Nanobody substitutions against a cyanobacterial GST C-terminal domain-containing protein

The target is a GST C-terminal domain-containing protein from Cyanobacteriota.

Target sequence: MSNLYEILNKIKEAPGIYLGRPSVSDLFMFLMGYEFARSEMDVDLDEEEELFYDSFQPWLQQRLRVLSVSRWAKLIMLSCHDEKAGFDKFFFLLDEFRQQARQQVA

Starting nanobody, numbered sequentially along the chain: QWQLVESGGGLVQAGGSLRLSCTASGFTISKYAMGWYRQTAGNEREWVALINAFRYKLYADSVKGRFTISRDNAKNTVYLQMNSLKPEDTAVYYCTAKRVKGGFLDIEEYWGQGTPVTVSS

Every structure and binding verdict here comes from computation, not experiment.

Q: The starting nanobody is the first reference, and its placement on the target is uncertain. What does L to N at position 58, in its CDR2 loop, do?

A: Predicted binding is weaker. The mutant cannot be placed reliably either, so no contact explains the loss.

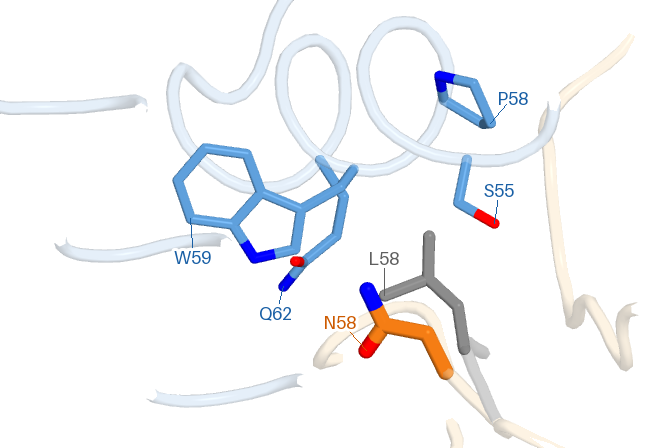
L to N at position 58 near target P58 and W59, with the old side chain gray, the new one orange and target residues blue. Each close-up shows one of several predicted models, with close polar atoms joined by dashes; the discussion ignores those that don't recur across predictions.

Q: What about L to Y at position 58 with D to L at position 106 in CDR3, neither having known contacts?

A: Predicted affinity is lower. The pose stays unresolved, and the two effects cannot be separated.

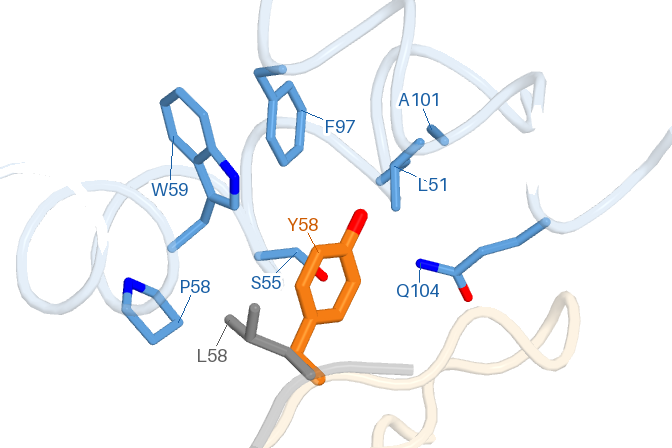
L to Y at position 58, beside target P58, W59 and F97.

Q: With the old residues' partners again unknown, how does N to R at position 52 in CDR2 fare alongside F to I at position 104 in CDR3?

A: This mutant is expected to be a weaker binder, with no dependable structure to show why.

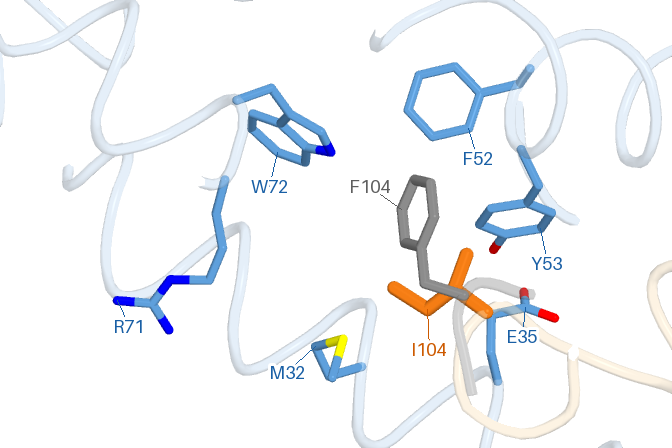
F to I at position 104, near target M32, Y53 and W72.

Q: Binder V100, in CDR3, has no established contacts. What follows from V to M at position 100?

A: Predicted binding is weaker. Methionine is longer and more flexible, but where it sits is unclear.

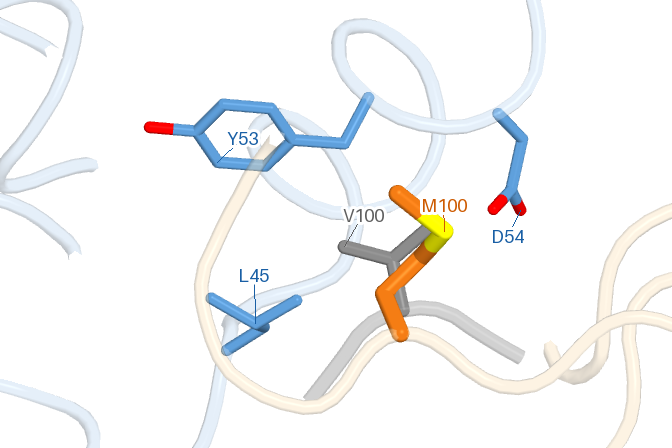
V to M at position 100, with target L45, Y53 and D54.

Q: R to S at position 55 removes a positive charge, of unknown role, from CDR2. What is the effect?

A: Predicted affinity is lower. The acidic target might favor that charge, but the pose is too uncertain to tell.

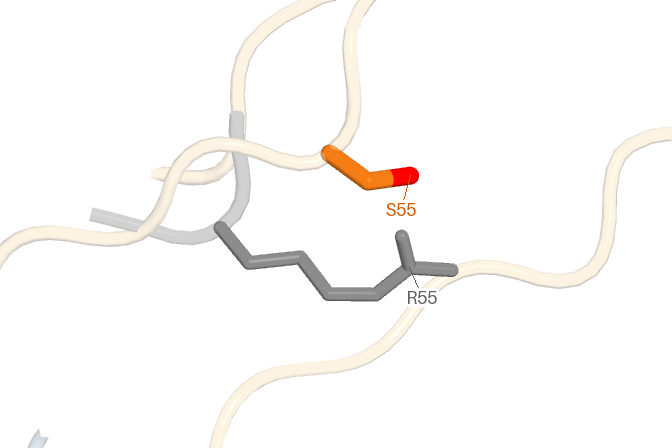
R to S at position 55, with no target residue close enough to draw.

Q: Y to I at position 56 replaces a CDR2 ring, its partners undetermined, with a branched side chain. What results?

A: The mutant is expected to be a weaker binder, again without interpretable contacts. The starting nanobody remains the reference.

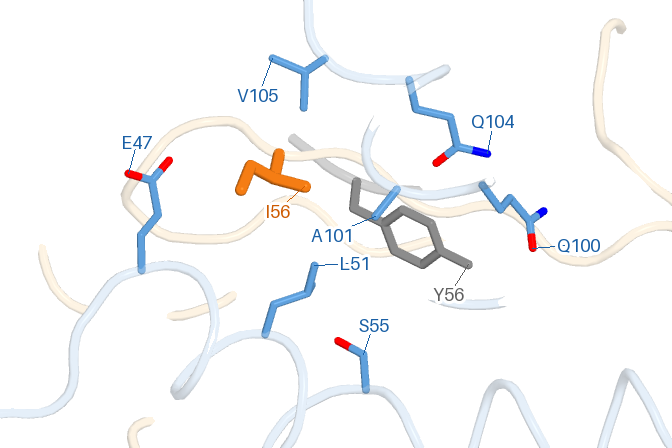
Y to I at position 56, near target L51, S55 and Q104.

Q: F to H at position 54 makes another unplaced CDR2 ring smaller and more polar. How does the mutant compare?

A: The modelled interface improves, and this mutant becomes the reference. A credible pose emerges, with binder H54 resting against target E47 and hydrogen bonding to target E50. Histidine probably suits these glutamates because it can donate a hydrogen bond, which the phenylalanine ring cannot.

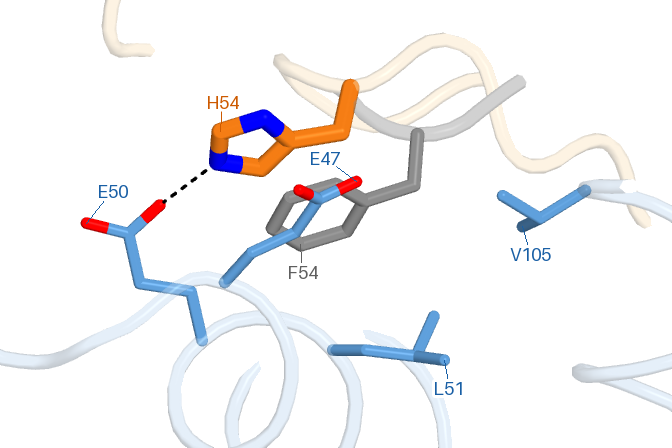
F to H at position 54, beside target E47 and E50.

Q: Binder H54 meets those glutamates, while binder L58 lies against target P58 and W59. What happens with H to F at position 54 and L to I at position 58?

A: Predicted binding is much weaker, and the pose becomes uncertain again. Undoing the histidine gain is a likely cause, though isoleucine's different branching may contribute.

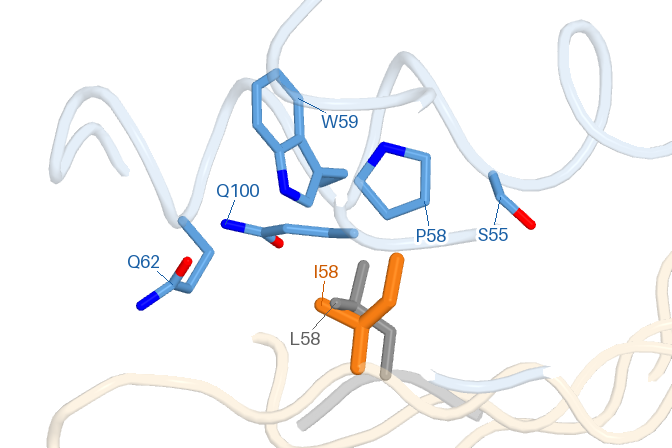
L to I at position 58, near target P58, W59 and Q62.

Q: Binder A33, in CDR1, and binder N52 both touch target D54, the asparagine with a hydrogen bond. What do A to K at position 33 and N to V at position 52 do?

A: The modelled interface deteriorates sharply, leaving no trustworthy pose. Valine's side chain cannot keep the hydrogen bond, and lysine may be too long despite its complementary charge. Either could be responsible.

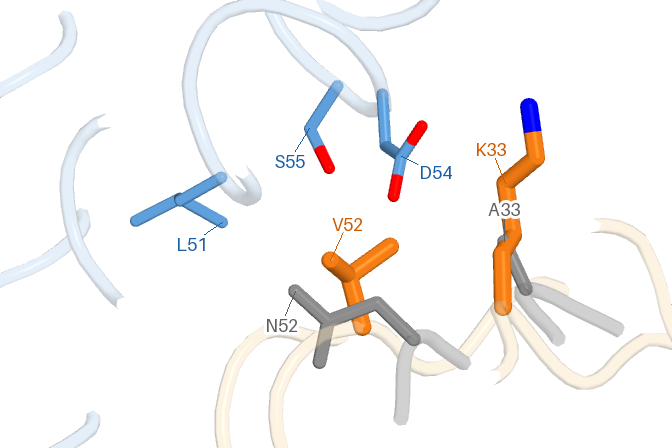
N to V at position 52 and A to K at position 33, around target D54.

Q: Binder H54 bonds to target E50, and G103 in CDR3 only grazes target E35, L45 and Y53. What of H to K at position 54 with G to I at position 103?

A: Predicted affinity is far lower, and the placement is unreliable. Lysine may not reproduce histidine's geometry, or the loop may need glycine's flexibility.

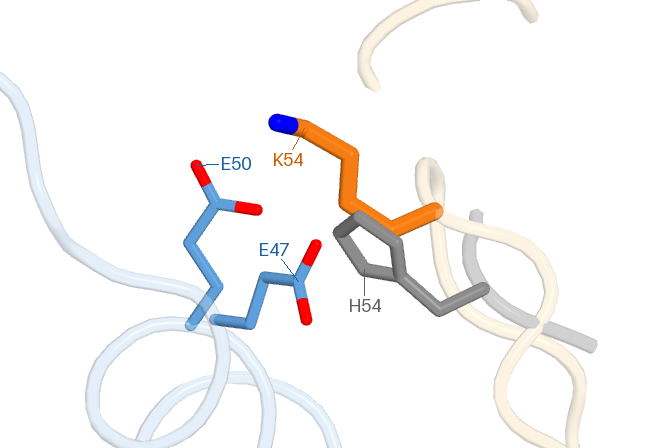
H to K at position 54, with target E47 and E50.

Q: Binder Y56 contacts target L51, S55, A101 and Q104, while binder F104 contacts target F28, L31, M32, Y53 and W72. How do Y to F at position 56 and F to Y at position 104 fare?

A: Predicted binding is stronger, and both substitutions join the reference. Binder F56 keeps the old partners and adds target F97. Binder Y104 sits against target Y53 and W72 and makes a backbone hydrogen bond to target E35, while the binder's framework residue D61 gains one to target Q62. The nanobody may be seating more snugly, but this mutant cannot show which substitution matters.

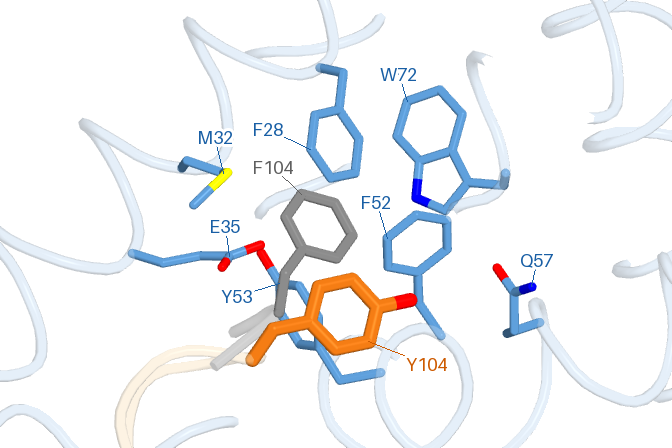
F to Y at position 104, among target E35, Y53 and W72.

Q: Binder H54 touches target E47 and E50, and binder F56 covers the patch around target L51 and F97. What comes of H to D at position 54 with F to Y at position 56?

A: The mutant is expected to be a much weaker binder and has no settled pose. Repulsion between aspartate and the target glutamates is plausible, though the substitution is not tested alone.

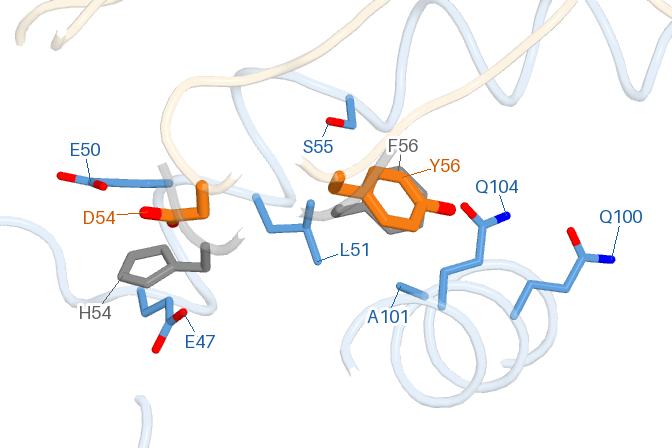
F to Y at position 56 and H to D at position 54, near target E47, E50 and L51.

Q: Binder V100 leans on target L45 and Y53. What does V to F at position 100 do?

A: Predicted affinity is higher, making this the new reference. Binder F100 keeps target Y53 and trades target L45 for D54. A flat, rigid ring may cover this surface better than valine does.

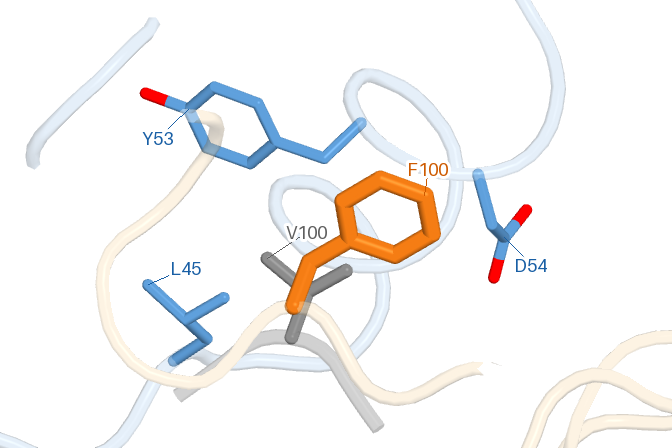
V to F at position 100, with target L45, Y53 and D54.

Q: Binder A33 touches target D54. How does A to R at position 33, which offers an opposite charge, compare?

A: The modelled interface deteriorates. Arginine still touches target D54 and hydrogen bonds to its backbone, but the bond between binder D61 and target Q62 disappears. A long side chain here may shift the nanobody, which would also fit the earlier lysine mutant.

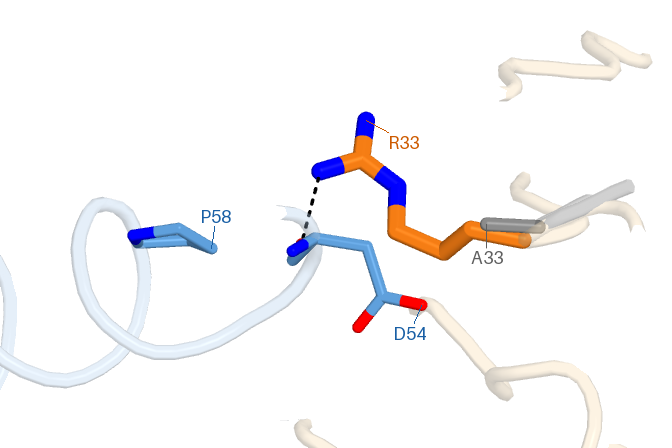
A to R at position 33, beside target D54 and P58.

Q: Binder F56 contacts target L51, S55, F97, A101 and Q104. What is the effect of F to Y at position 56 alone?

A: Predicted binding is essentially unchanged, so the reference keeps phenylalanine. Tyrosine retains those contacts and adds a hydrogen bond to target Q100, perhaps merely replacing one to water. This tolerance suggests that positions 104 and 54 drove the earlier gain and loss in which this ring was also exchanged, although the backgrounds differ.

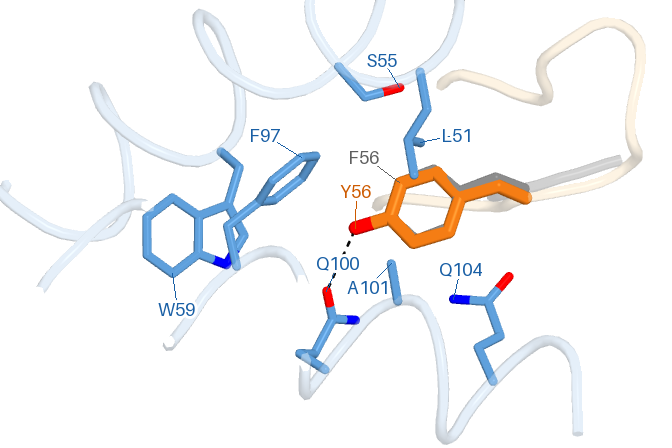
F to Y at position 56, near target L51, F97 and Q100.

Q: Binder K57, in CDR2, makes a backbone hydrogen bond to target Q104, and binder F100 covers target Y53 and D54. What follows from K to T at position 57 with F to R at position 100?

A: Predicted affinity is much lower. Threonine keeps the backbone bond and adds another hydrogen bond to target Q104, while arginine touches target Y53 and bonds to its backbone. However, binder L50 leaves target P58, binder N52 loses its bond to target D54, and binder L105 leaves target M32. The new bonds apparently fail to offset a poorer overall fit.

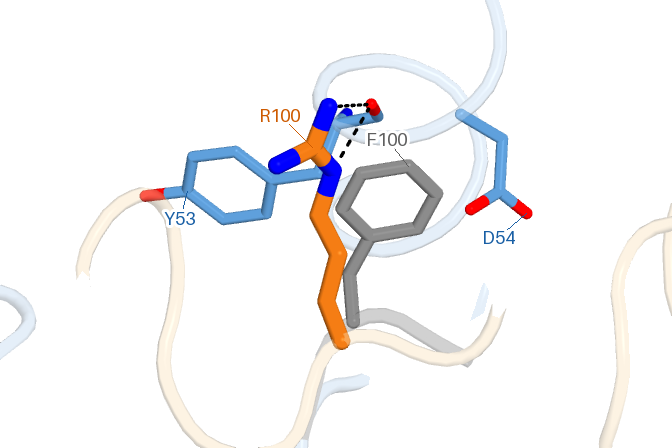
F to R at position 100, with target Y53 and D54.

Q: In CDR3, G103 skims target E35, L45 and Y53, and binder L105 rests on target M32, E35 and F36. What do G to V at position 103 and L to Y at position 105 do?

A: The modelled interface deteriorates greatly. Valine now meets target F36, and tyrosine meets target F28, M32 and R71. Binder Y104 loses target R71, binder L58 loses target P58, and binder Y59 loses its backbone bond to target Q62. Extra bulk at either position may displace CDR3 and pull CDR2 out of place.

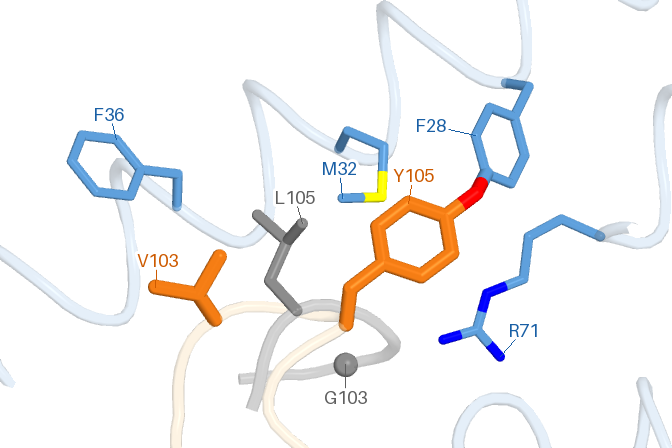
L to Y at position 105 and G to V at position 103 near target F28, M32, F36 and R71, with the old binder laid onto the new pose.

Q: Binder R55 only brushes target Q104, while binder F56 lies across the patch around target L51, F97 and A101. How do R to P at position 55 and F to W at position 56 fare?

A: Predicted binding is far weaker, with no reliable pose to inspect. Proline may distort CDR2, or tryptophan may be too large for the patch.

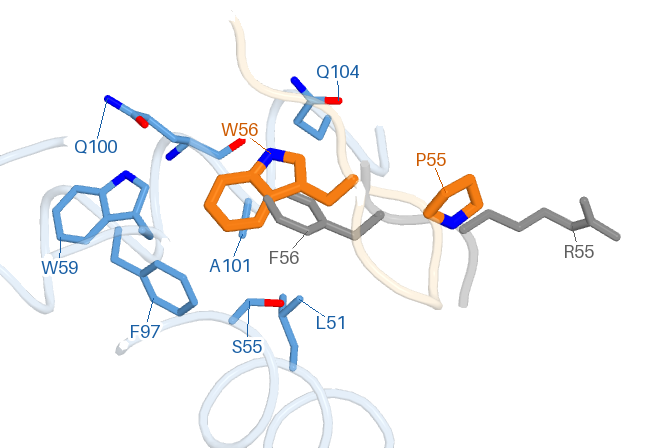
F to W at position 56 and R to P at position 55, near target L51, F97 and Q104.

The best design carries F to H at position 54, Y to F at position 56, V to F at position 100 and F to Y at position 104. It has a confidently modelled interface and is expected to be a much stronger binder than the starting nanobody.

Final sequence: QWQLVESGGGLVQAGGSLRLSCTASGFTISKYAMGWYRQTAGNEREWVALINAHRFKLYADSVKGRFTISRDNAKNTVYLQMNSLKPEDTAVYYCTAKRFKGGYLDIEEYWGQGTPVTVSS

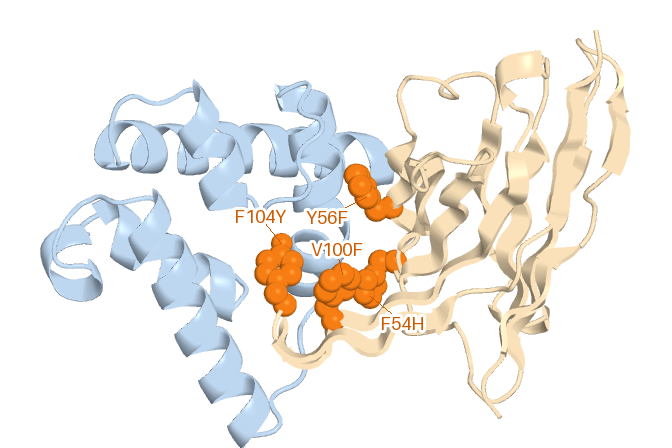
The final complex, with the target pale blue, the binder pale orange and side chains that differ from the start as orange spheres.

The predictions favor an interface shared between CDR2 and CDR3. In CDR2, compact hydrogen bond donors suit the target's acidic residues: binder H54 for target E47 and E50, and binder N52 for target D54. Phenylalanine or tyrosine at position 56 covers the patch around target L51 and F97, while leucines at 50 and 58 meet target P58. Backbone hydrogen bonds link binder K57 to target Q104, and binder Y59 and D61 to target Q62.

In CDR3, they favor phenylalanine at 100 against target Y53 and D54, tyrosine at 104 among target F28, Y53, R71 and W72, and leucine at 105 against target M32, E35 and F36.

They also favor keeping alanine at 33 over a long, basic residue, and avoiding phenylalanine at 54. Charged replacements at 54 or 100, valine at 52, extra bulk at 103 or 105, proline at 55 and tryptophan at 56 all look unfavorable, though that evidence comes only from paired substitutions. An added hydrogen bond is not expected to help when it costs contacts elsewhere in the interface.